# Fitting a nanobody to a bacterial Fido domain

How can one binder satisfy a surface that mixes loop backbone, nonpolar patches and charges of both signs? This site on a bacterial Fido domain-containing protein poses that problem. Its loops present glycine, proline, isoleucine and aspartate, while its helices place arginine and lysine among hydrophobic side chains.

Target sequence: MTEPRWLTAEEIKVAHERQLVRFGGPPGLRDENALESALGRSVNRWRYEDGDLASLAAAYAFGLARNDAFIDGNKRIAFVAMTLFLRLNNIAFLPDQAEATRMILGLAASEIDEDGLTRWIRDNWPAA

Starting nanobody (VHH): QWQLVESGGGLVQAGGSLRLSCTASGFTFRLHHMGWYRQTAGNEREWVAFIFDDGSAFYADSVKGRFTISRDNAKNTVYLQMNSLKPEDTAVYYCATRPAPDLFGEMYWGQGTPVTVSS

Modelled complex:
Amino acid sequence: MTEPRWLTAEEIKVAHERQLVRFGGPPGLRDENALESALGRSVNRWRYEDGDLASLAAAYAFGLARNDAFIDGNKRIAFVAMTLFLRLNNIAFLPDQAEATRMILGLAASEIDEDGLTRWIRDNWPAA
Amino acid sequence: QWQLVESGGGLVQAGGSLRLSCTASGFTFRLHHMGWYRQTAGNEREWVAFIFDDGSAFYADSVKGRFTISRDNAKNTVYLQMNSLKPEDTAVYYCATRPAPDLFGEMYWGQGTPVTVSS
Repeated sequence: MTEPRWLTAEEIKVAHERQLVRFGGPPGLRDENALESALGRSVNRWRYEDGDLASLAAAYAFGLARNDAFIDGNKRIAFVAMTLFLRLNNIAFLPDQAEATRMILGLAASEIDEDGLTRWIRDNWPAA
Repeated sequence: QWQLVESGGGLVQAGGSLRLSCTASGFTFRLHHMGWYRQTAGNEREWVAFIFDDGSAFYADSVKGRFTISRDNAKNTVYLQMNSLKPEDTAVYYCATRPAPDLFGEMYWGQGTPVTVSS
């Protein structure tokens, strides 16, 4: 597999700011190292664990939902990062919003694991 | 349905104080985050203060140290205590709410209460 287009911390910060404009809430990055660690999860999986695009997208969502890098909007940016990564790698992932909500909230509450999220992404893969 | 009713706005001299109130109905108040935003003519709404369902409070840099947000879950009411007011605090102040566990839910807005700070 060709190396994917990775998300940068700057891209995530901009996306997070745009989500606050739409959905409200306080701005602020609580922990820069938590953000960098969350973003590094996907790159490390590709380098060491032979991941596909679905598993790499799930790693972004897992890291962002659980590391609590921002003051507000960590679950929302987890979803946004997952879909943005897939889009930058030519996958138009457009899941049902109610299902996406259940999956991301469950991930954050440790009711759904990263492999469960990966399977859900694969099950909702766009048709050609 | 959901309602947010702001009160306490008015005219005040620079250096003075005002206390804004926002009474909520139609939802389980203790499970919501609450916020105050403000808007001047020709500009987008600006975030002022936010209080989470657990009582954690956050402030815009421009009001830090002067404004205090608080909530009374028994009265379904959020407050904004505004001290040391400046003419640049002149705006329409909006109460806003969002459910704590939500991925796609947008902020719901009150009608606003005008605040004028004269020099």

Every structure and every effect on binding here is a prediction model's estimate, plausible perhaps, but not measured. Numbering is sequential along each chain and follows no antibody scheme. All mutations are in the binder, and each mutant is built from and compared with the reference, the best design so far.

## 1. Glutamine at 98

What does p.Arg98Gln do in CDR3?

It reduces predicted binding. In the reference, binder Arg98 forms a salt bridge with target Asp72, although it also lies near the like charge of target Arg76. The mutant has no reliable pose, but a neutral amide cannot form that ion pair, which probably costs more than any relief from repulsion returns.

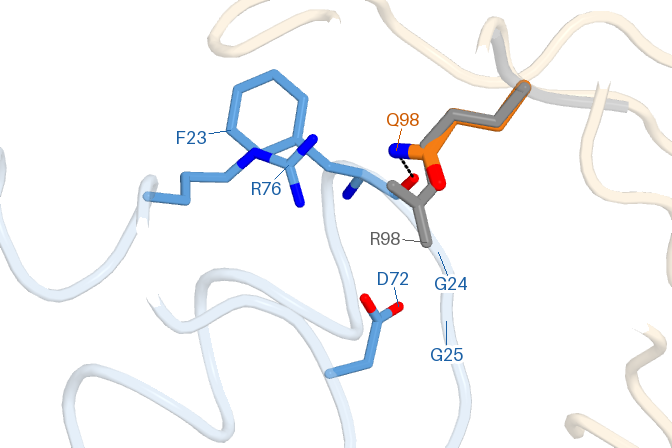
The p.Arg98Gln site near target Asp72 and Arg76, with the old side chain gray, the new one orange and target residues blue. Each close-up shows one of several predicted models, with close polar atoms joined by dashes; the text counts only contacts that most of the models share.

## 2. Tryptophan at 58, proline at 104

How does p.Phe58Trp + p.Phe104Pro fare?

The predicted loss is large. Binder Phe58 in CDR2 normally rests against target Pro26 and Ile71, and binder Phe104 in CDR3 against target Phe79, Gln97 and Ala100. The mutant cannot be placed with confidence. Proline removes an aromatic ring and constrains the backbone, a plausible cause, though this pair alone cannot separate the mutations.

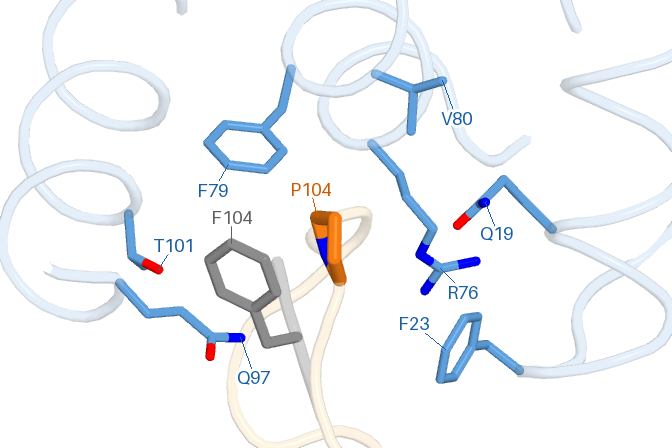
The p.Phe104Pro site with target Phe79, Gln97 and Thr101.

## 3. Tryptophan at 58

What happens with p.Phe58Trp alone?

Predicted binding is essentially unchanged, and the reference keeps Phe58. Tryptophan retains the contact with target Ile71 but gives up target Pro26, so this position seems to tolerate a larger ring. That points to Pro104 as the likely source of the loss in mutant 2.

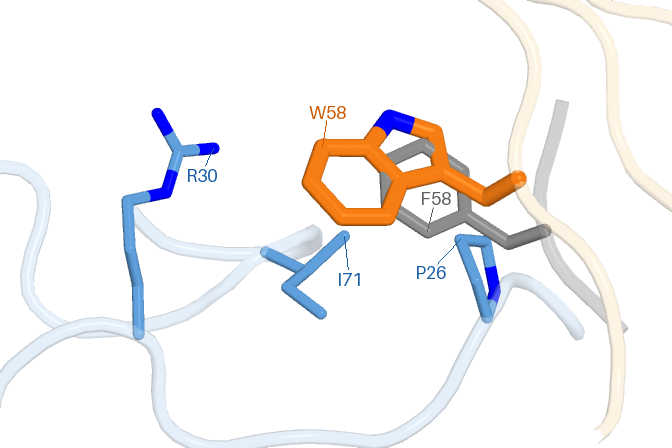
The p.Phe58Trp site with target Pro26, Arg30 and Ile71.

## 4. Tyrosine at 107

How does CDR3 respond to p.Met107Tyr?

The modelled interaction gets weaker. Binder Met107 lies against target Phe23 and Gly24, where a flexible chain can follow the surface. A rigid phenol may fit less easily, but without a trustworthy pose the cause stays open.

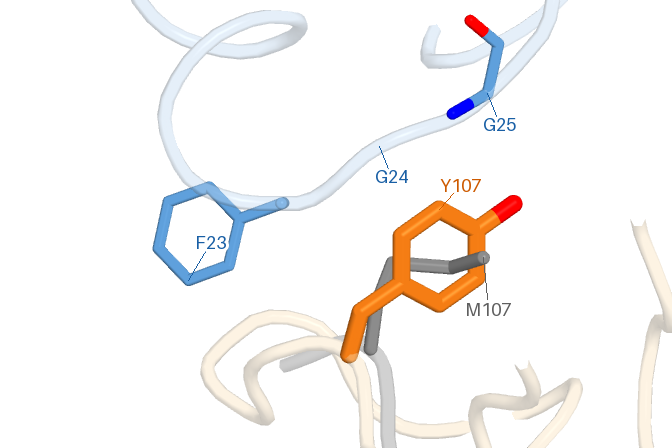
The p.Met107Tyr site with target Phe23, Gly24 and Gly25.

## 5. Tyrosine at 50, isoleucine at 103

What follows from p.Phe50Tyr + p.Leu103Ile?

This mutant underperforms in silico. In the reference, CDR2 Phe50 covers target Gly25 and Pro26. CDR3 Leu103 nestles among target Lys75, Arg76, Phe79, Thr101 and Ile104, and its backbone hydrogen-bonds to Arg76. The added hydroxyl or the relocated branch could disturb this packing, but the new pose is uncertain and neither mutation is isolated.

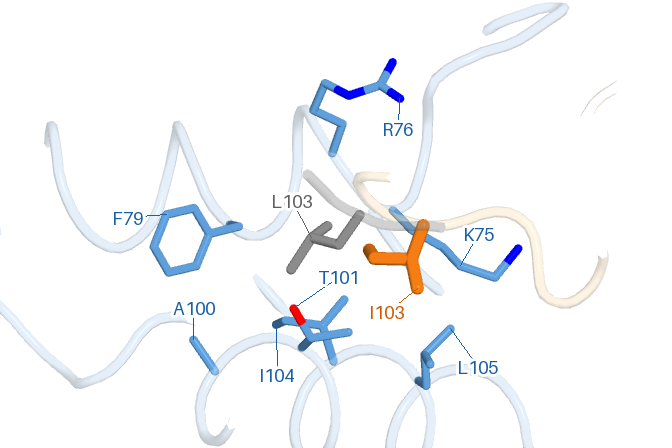
The p.Leu103Ile site among target Lys75, Arg76, Phe79 and Ile104.

## 6. Aspartate at 52, valine at 104

Where does p.Phe52Asp + p.Phe104Val stand against the reference?

Predicted binding is sharply reduced, and no dependable pose emerges. CDR2 Phe52 ordinarily touches target Pro26 and Asp72, so aspartate could bring like charges together. Valine probably cannot span the helical patch that binder Phe104 covers. Either change, or both, may be responsible.

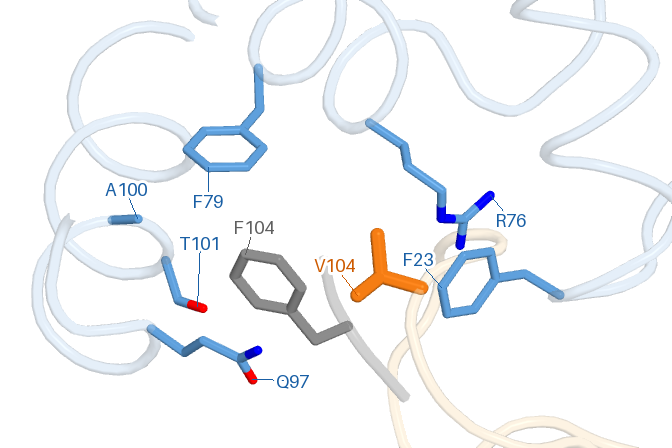
The p.Phe104Val variant laid onto the reference pose, near target Phe79, Gln97 and Ala100.

## 7. Asparagine at 98

What is the effect of p.Arg98Asn?

It brings a predicted loss. The mutant's contacts are unresolved, but asparagine, like glutamine, lacks the charge and reach that let arginine pair with target Asp72. Polarity alone appears insufficient.

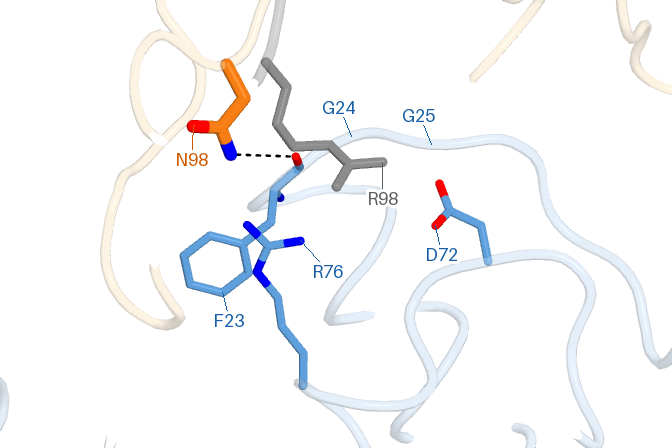
The p.Arg98Asn site with target Phe23, Asp72 and Arg76.

## 8. Leucine at 52

How does p.Phe52Leu affect the complex?

The modelled interaction weakens. Leucine preserves hydrophobic character but lacks the broad, flat face that binder Phe52 offers target Pro26 and Asp72. Shape may therefore matter here, although the mutant's placement is too uncertain to confirm it.

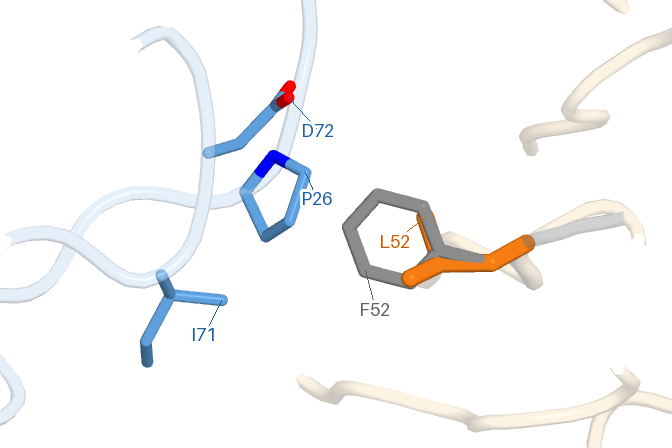
The p.Phe52Leu variant laid onto the reference pose, beside target Pro26, Ile71 and Asp72.

## 9. Asparagine at 102, alanine at 103

What comes of the adjacent CDR3 mutations p.Asp102Asn + p.Leu103Ala?

Together they underperform in silico. Binder Asp102 only grazes target Arg76, whereas binder Leu103 packs extensively against the target's helices. Trimming leucine to a methyl group is the likelier cause, but no reliable pose is available and the lost negative charge may contribute.

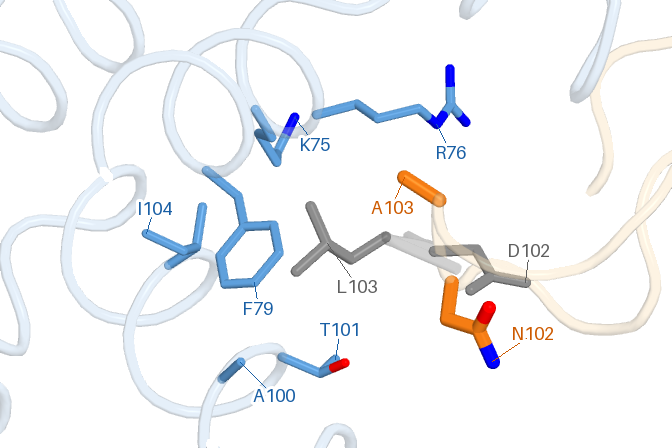
The p.Asp102Asn + p.Leu103Ala variant laid onto the reference pose, near target Arg76, Phe79 and Ile104.

## 10. Asparagine at 98, serine at 103

How does p.Arg98Asn + p.Leu103Ser compare?

The modelled interaction gets much weaker, with no settled pose. Asn98 alone gives a smaller loss in mutant 7, so serine appears to add its own penalty. A small polar group would poorly replace leucine against target Phe79 and Ile104.

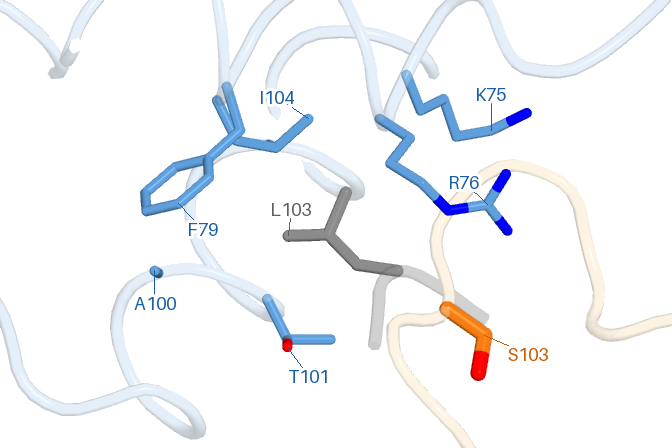
The p.Leu103Ser site laid onto the reference pose, among target Lys75, Phe79 and Ile104.

## 11. Leucine at 101

What does p.Pro101Leu do in CDR3?

It improves predicted binding, and this mutant becomes the reference. Binder Pro101 only brushes target Leu105, and leucine lightly touches both Leu105 and Thr101 of the target. Such faint contacts hardly explain the gain; releasing proline's backbone constraint may let the loop settle better.

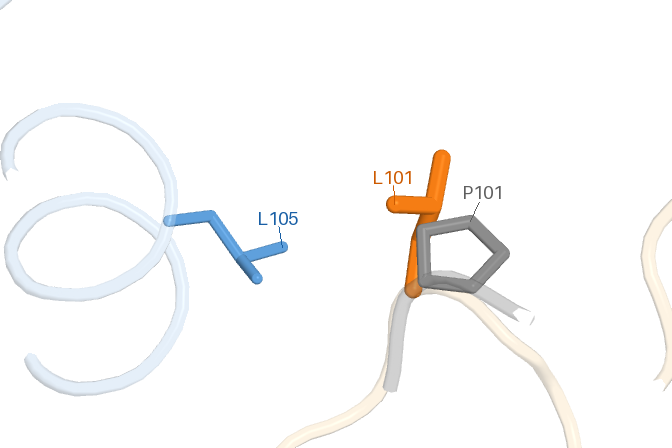
The p.Pro101Leu site beside target Leu105.

## 12. Threonine at 98

With Leu101 carried forward, how does p.Arg98Thr fare?

Predicted binding is reduced. In this reference, binder Arg98 pairs with target Asp72 and also leans on target Phe23 and hydrogen-bonds to its backbone. Threonine merely skims Phe23. Binder Met107 gains a backbone hydrogen bond with target Arg22, but framework Tyr37 loses its bond to the backbone of target Gly25. The short side chain apparently cannot link both target segments.

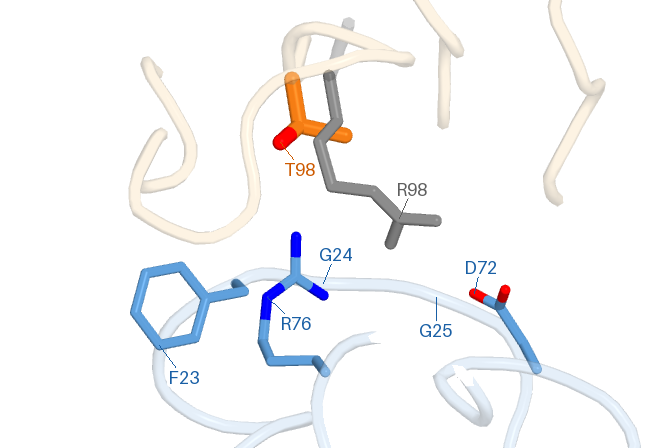
The p.Arg98Thr site with target Phe23, Gly25 and Asp72.

## 13. Glutamate at 103, phenylalanine at 107

What results from p.Leu103Glu + p.Met107Phe?

Predicted binding stays about level, and neither mutation is kept. The pose shifts, however. Binder Glu103 forms a salt bridge with target Lys75 and hydrogen-bonds to the backbone of target Gly73, Asn74, Lys75 and Arg76, despite approaching target Asp72. Binder Phe107 lies on target Gly24 and Gly25, leaving Phe23.

Elsewhere, binder Phe52 picks up target Ile71, and binder Phe104 picks up target Lys75 and Arg76. Binder Phe50 and Phe58 lose target Gly25 and Pro26 respectively, and binder Arg98 loses its bond to target Phe23. The new polar contacts seem to offset what is surrendered.

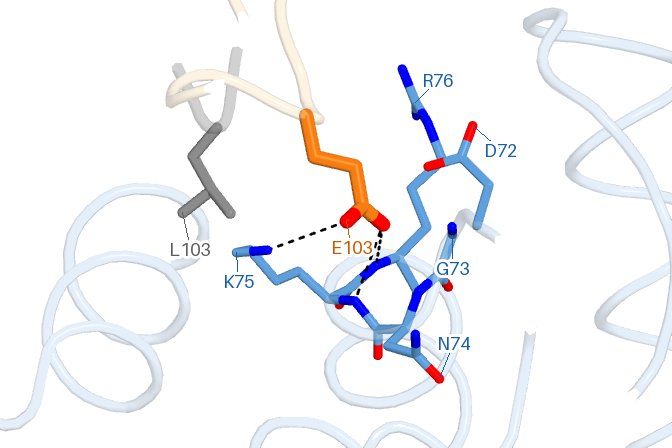
The p.Leu103Glu site with target Asp72 through Arg76, the old binder laid onto the new pose.

## 14. Leucine at 52, with Leu101

What does p.Phe52Leu do in the current reference?

It again gives a predicted loss. This time the contacts can be read: leucine no longer packs against target Pro26 and scarcely reaches target Asp72. This supports the idea that the ring supplies coverage a smaller aliphatic group cannot.

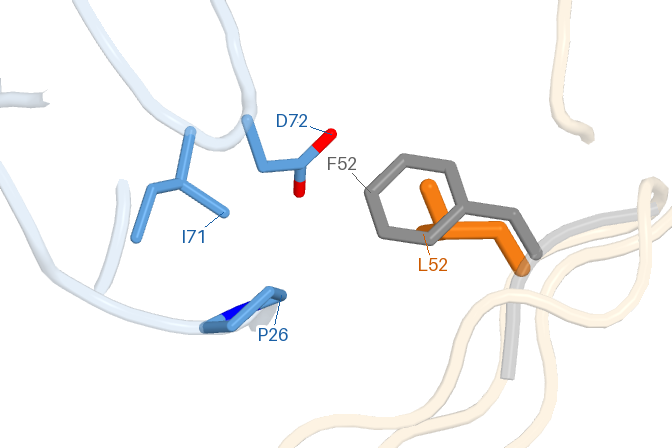
The p.Phe52Leu site with target Pro26, Ile71 and Asp72.

## 15. Asparagine at 98, with Leu101

How does p.Arg98Asn behave in this background?

It underperforms by a wide margin in silico and cannot be docked with confidence. The drop exceeds that of mutant 7, perhaps because binder Arg98 now engages target Phe23 as well as Asp72, leaving more to lose.

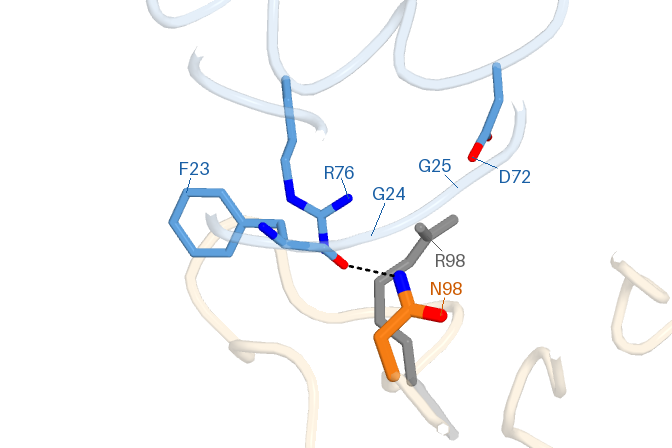
The p.Arg98Asn site with target Phe23, Gly24, Gly25 and Asp72.

## 16. Glutamine at 50

What is the consequence of p.Phe50Gln in CDR2?

Predicted binding is greatly reduced. Glutamine still touches target Pro26 and adds a hydrogen bond to target Asp72, but leaves target Gly25. Binder Leu101 packs more closely on target Leu105, while binder Arg98 loses its bond to the backbone of target Phe23. The new hydrogen bond, which must compete with water, probably cannot repay the missing aromatic cover.

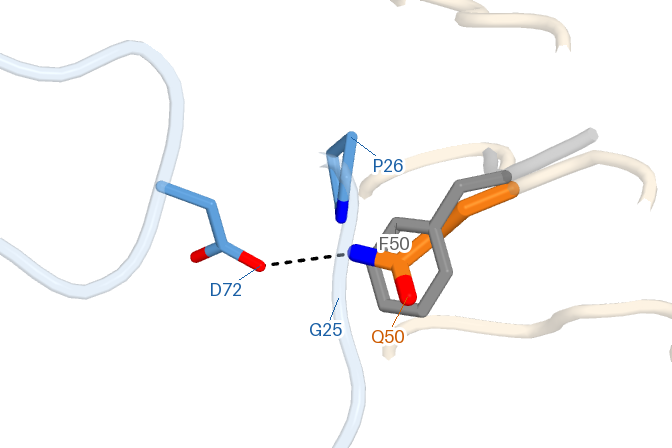
The p.Phe50Gln site with target Gly25, Pro26 and Asp72.

## 17. Arginine at 101, glutamine at 107

How does p.Leu101Arg + p.Met107Gln perform?

It outperforms the reference in silico, and both mutations are carried forward. Binder Arg101 packs against target Leu105, which leucine only grazed, plausibly using the hydrocarbon stretch of its long side chain. Binder Gln107 keeps target Phe23 but releases Gly24. Neither mutation is tested alone, so the gain belongs to the pair.

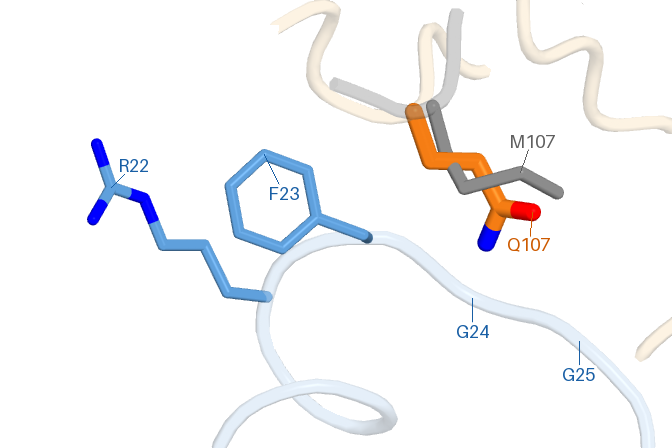
The p.Met107Gln site with target Arg22, Phe23 and Gly24.

## 18. Arginine at 105

What does p.Gly105Arg do in CDR3?

The modelled interaction gets stronger, making this mutant the reference. Binder Gly105 lightly touches target Phe23 and Arg76, and arginine only brushes Phe23, so direct contact explains little. Binder Gln107, however, gains a backbone-to-backbone hydrogen bond with target Arg22. Replacing flexible glycine may favor a loop shape that allows it.

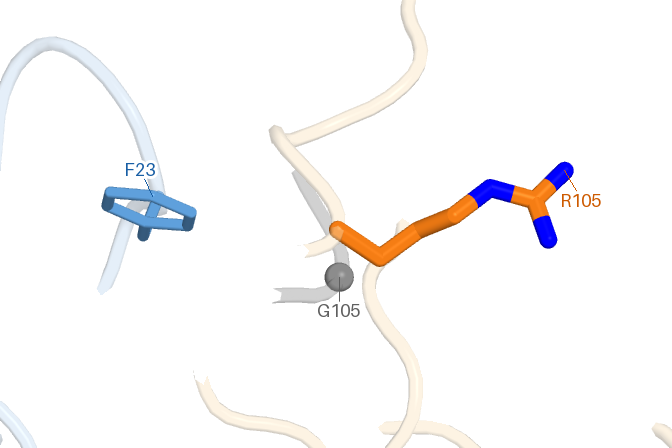
The p.Gly105Arg site beside target Phe23.

## The resulting design

Mutant 18 is the best of the series and far outperforms the start in silico, differing from it by p.Pro101Arg + p.Gly105Arg + p.Met107Gln.

Final sequence: QWQLVESGGGLVQAGGSLRLSCTASGFTFRLHHMGWYRQTAGNEREWVAFIFDDGSAFYADSVKGRFTISRDNAKNTVYLQMNSLKPEDTAVYYCATRPARDLFREQYWGQGTPVTVSS

Its interface is confidently predicted. It also includes a salt bridge from binder Glu106 to target Arg22 and a hydrogen bond from the backbone of binder Asp102 to target Arg76.

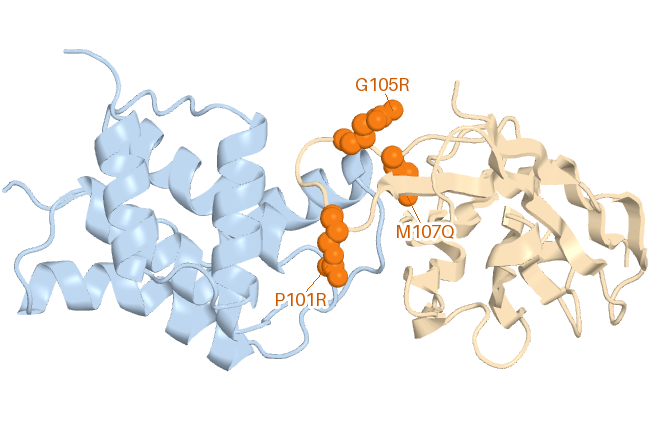
The whole final complex, target pale blue and binder pale orange, with side chains that differ from the start as orange spheres.

## What this target wants from a binder

The predictions favor aromatic cover around target Pro26, supplied by binder Trp47, Phe50, Phe52 and Phe58, with binder Tyr37 bonding to the neighboring backbone. Position 58 accepts tryptophan, but glutamine at 50 and leucine at 52 are best avoided. At binder position 98 they favor arginine, which links target Asp72 and Phe23; every neutral replacement tried reduces predicted binding.

Against the target's helices, they favor the bulky hydrophobic binder residues Leu103 and Phe104. Mutants that shrink either one fare worse, although all carry a second mutation. Glu103 breaks even alongside Phe107, in a shifted pose.

In the rest of CDR3, the predictions favor a long side chain over proline at 101, arginine over glycine at 105, and glutamine at 107 when paired with Arg101. They disfavor tyrosine at 107.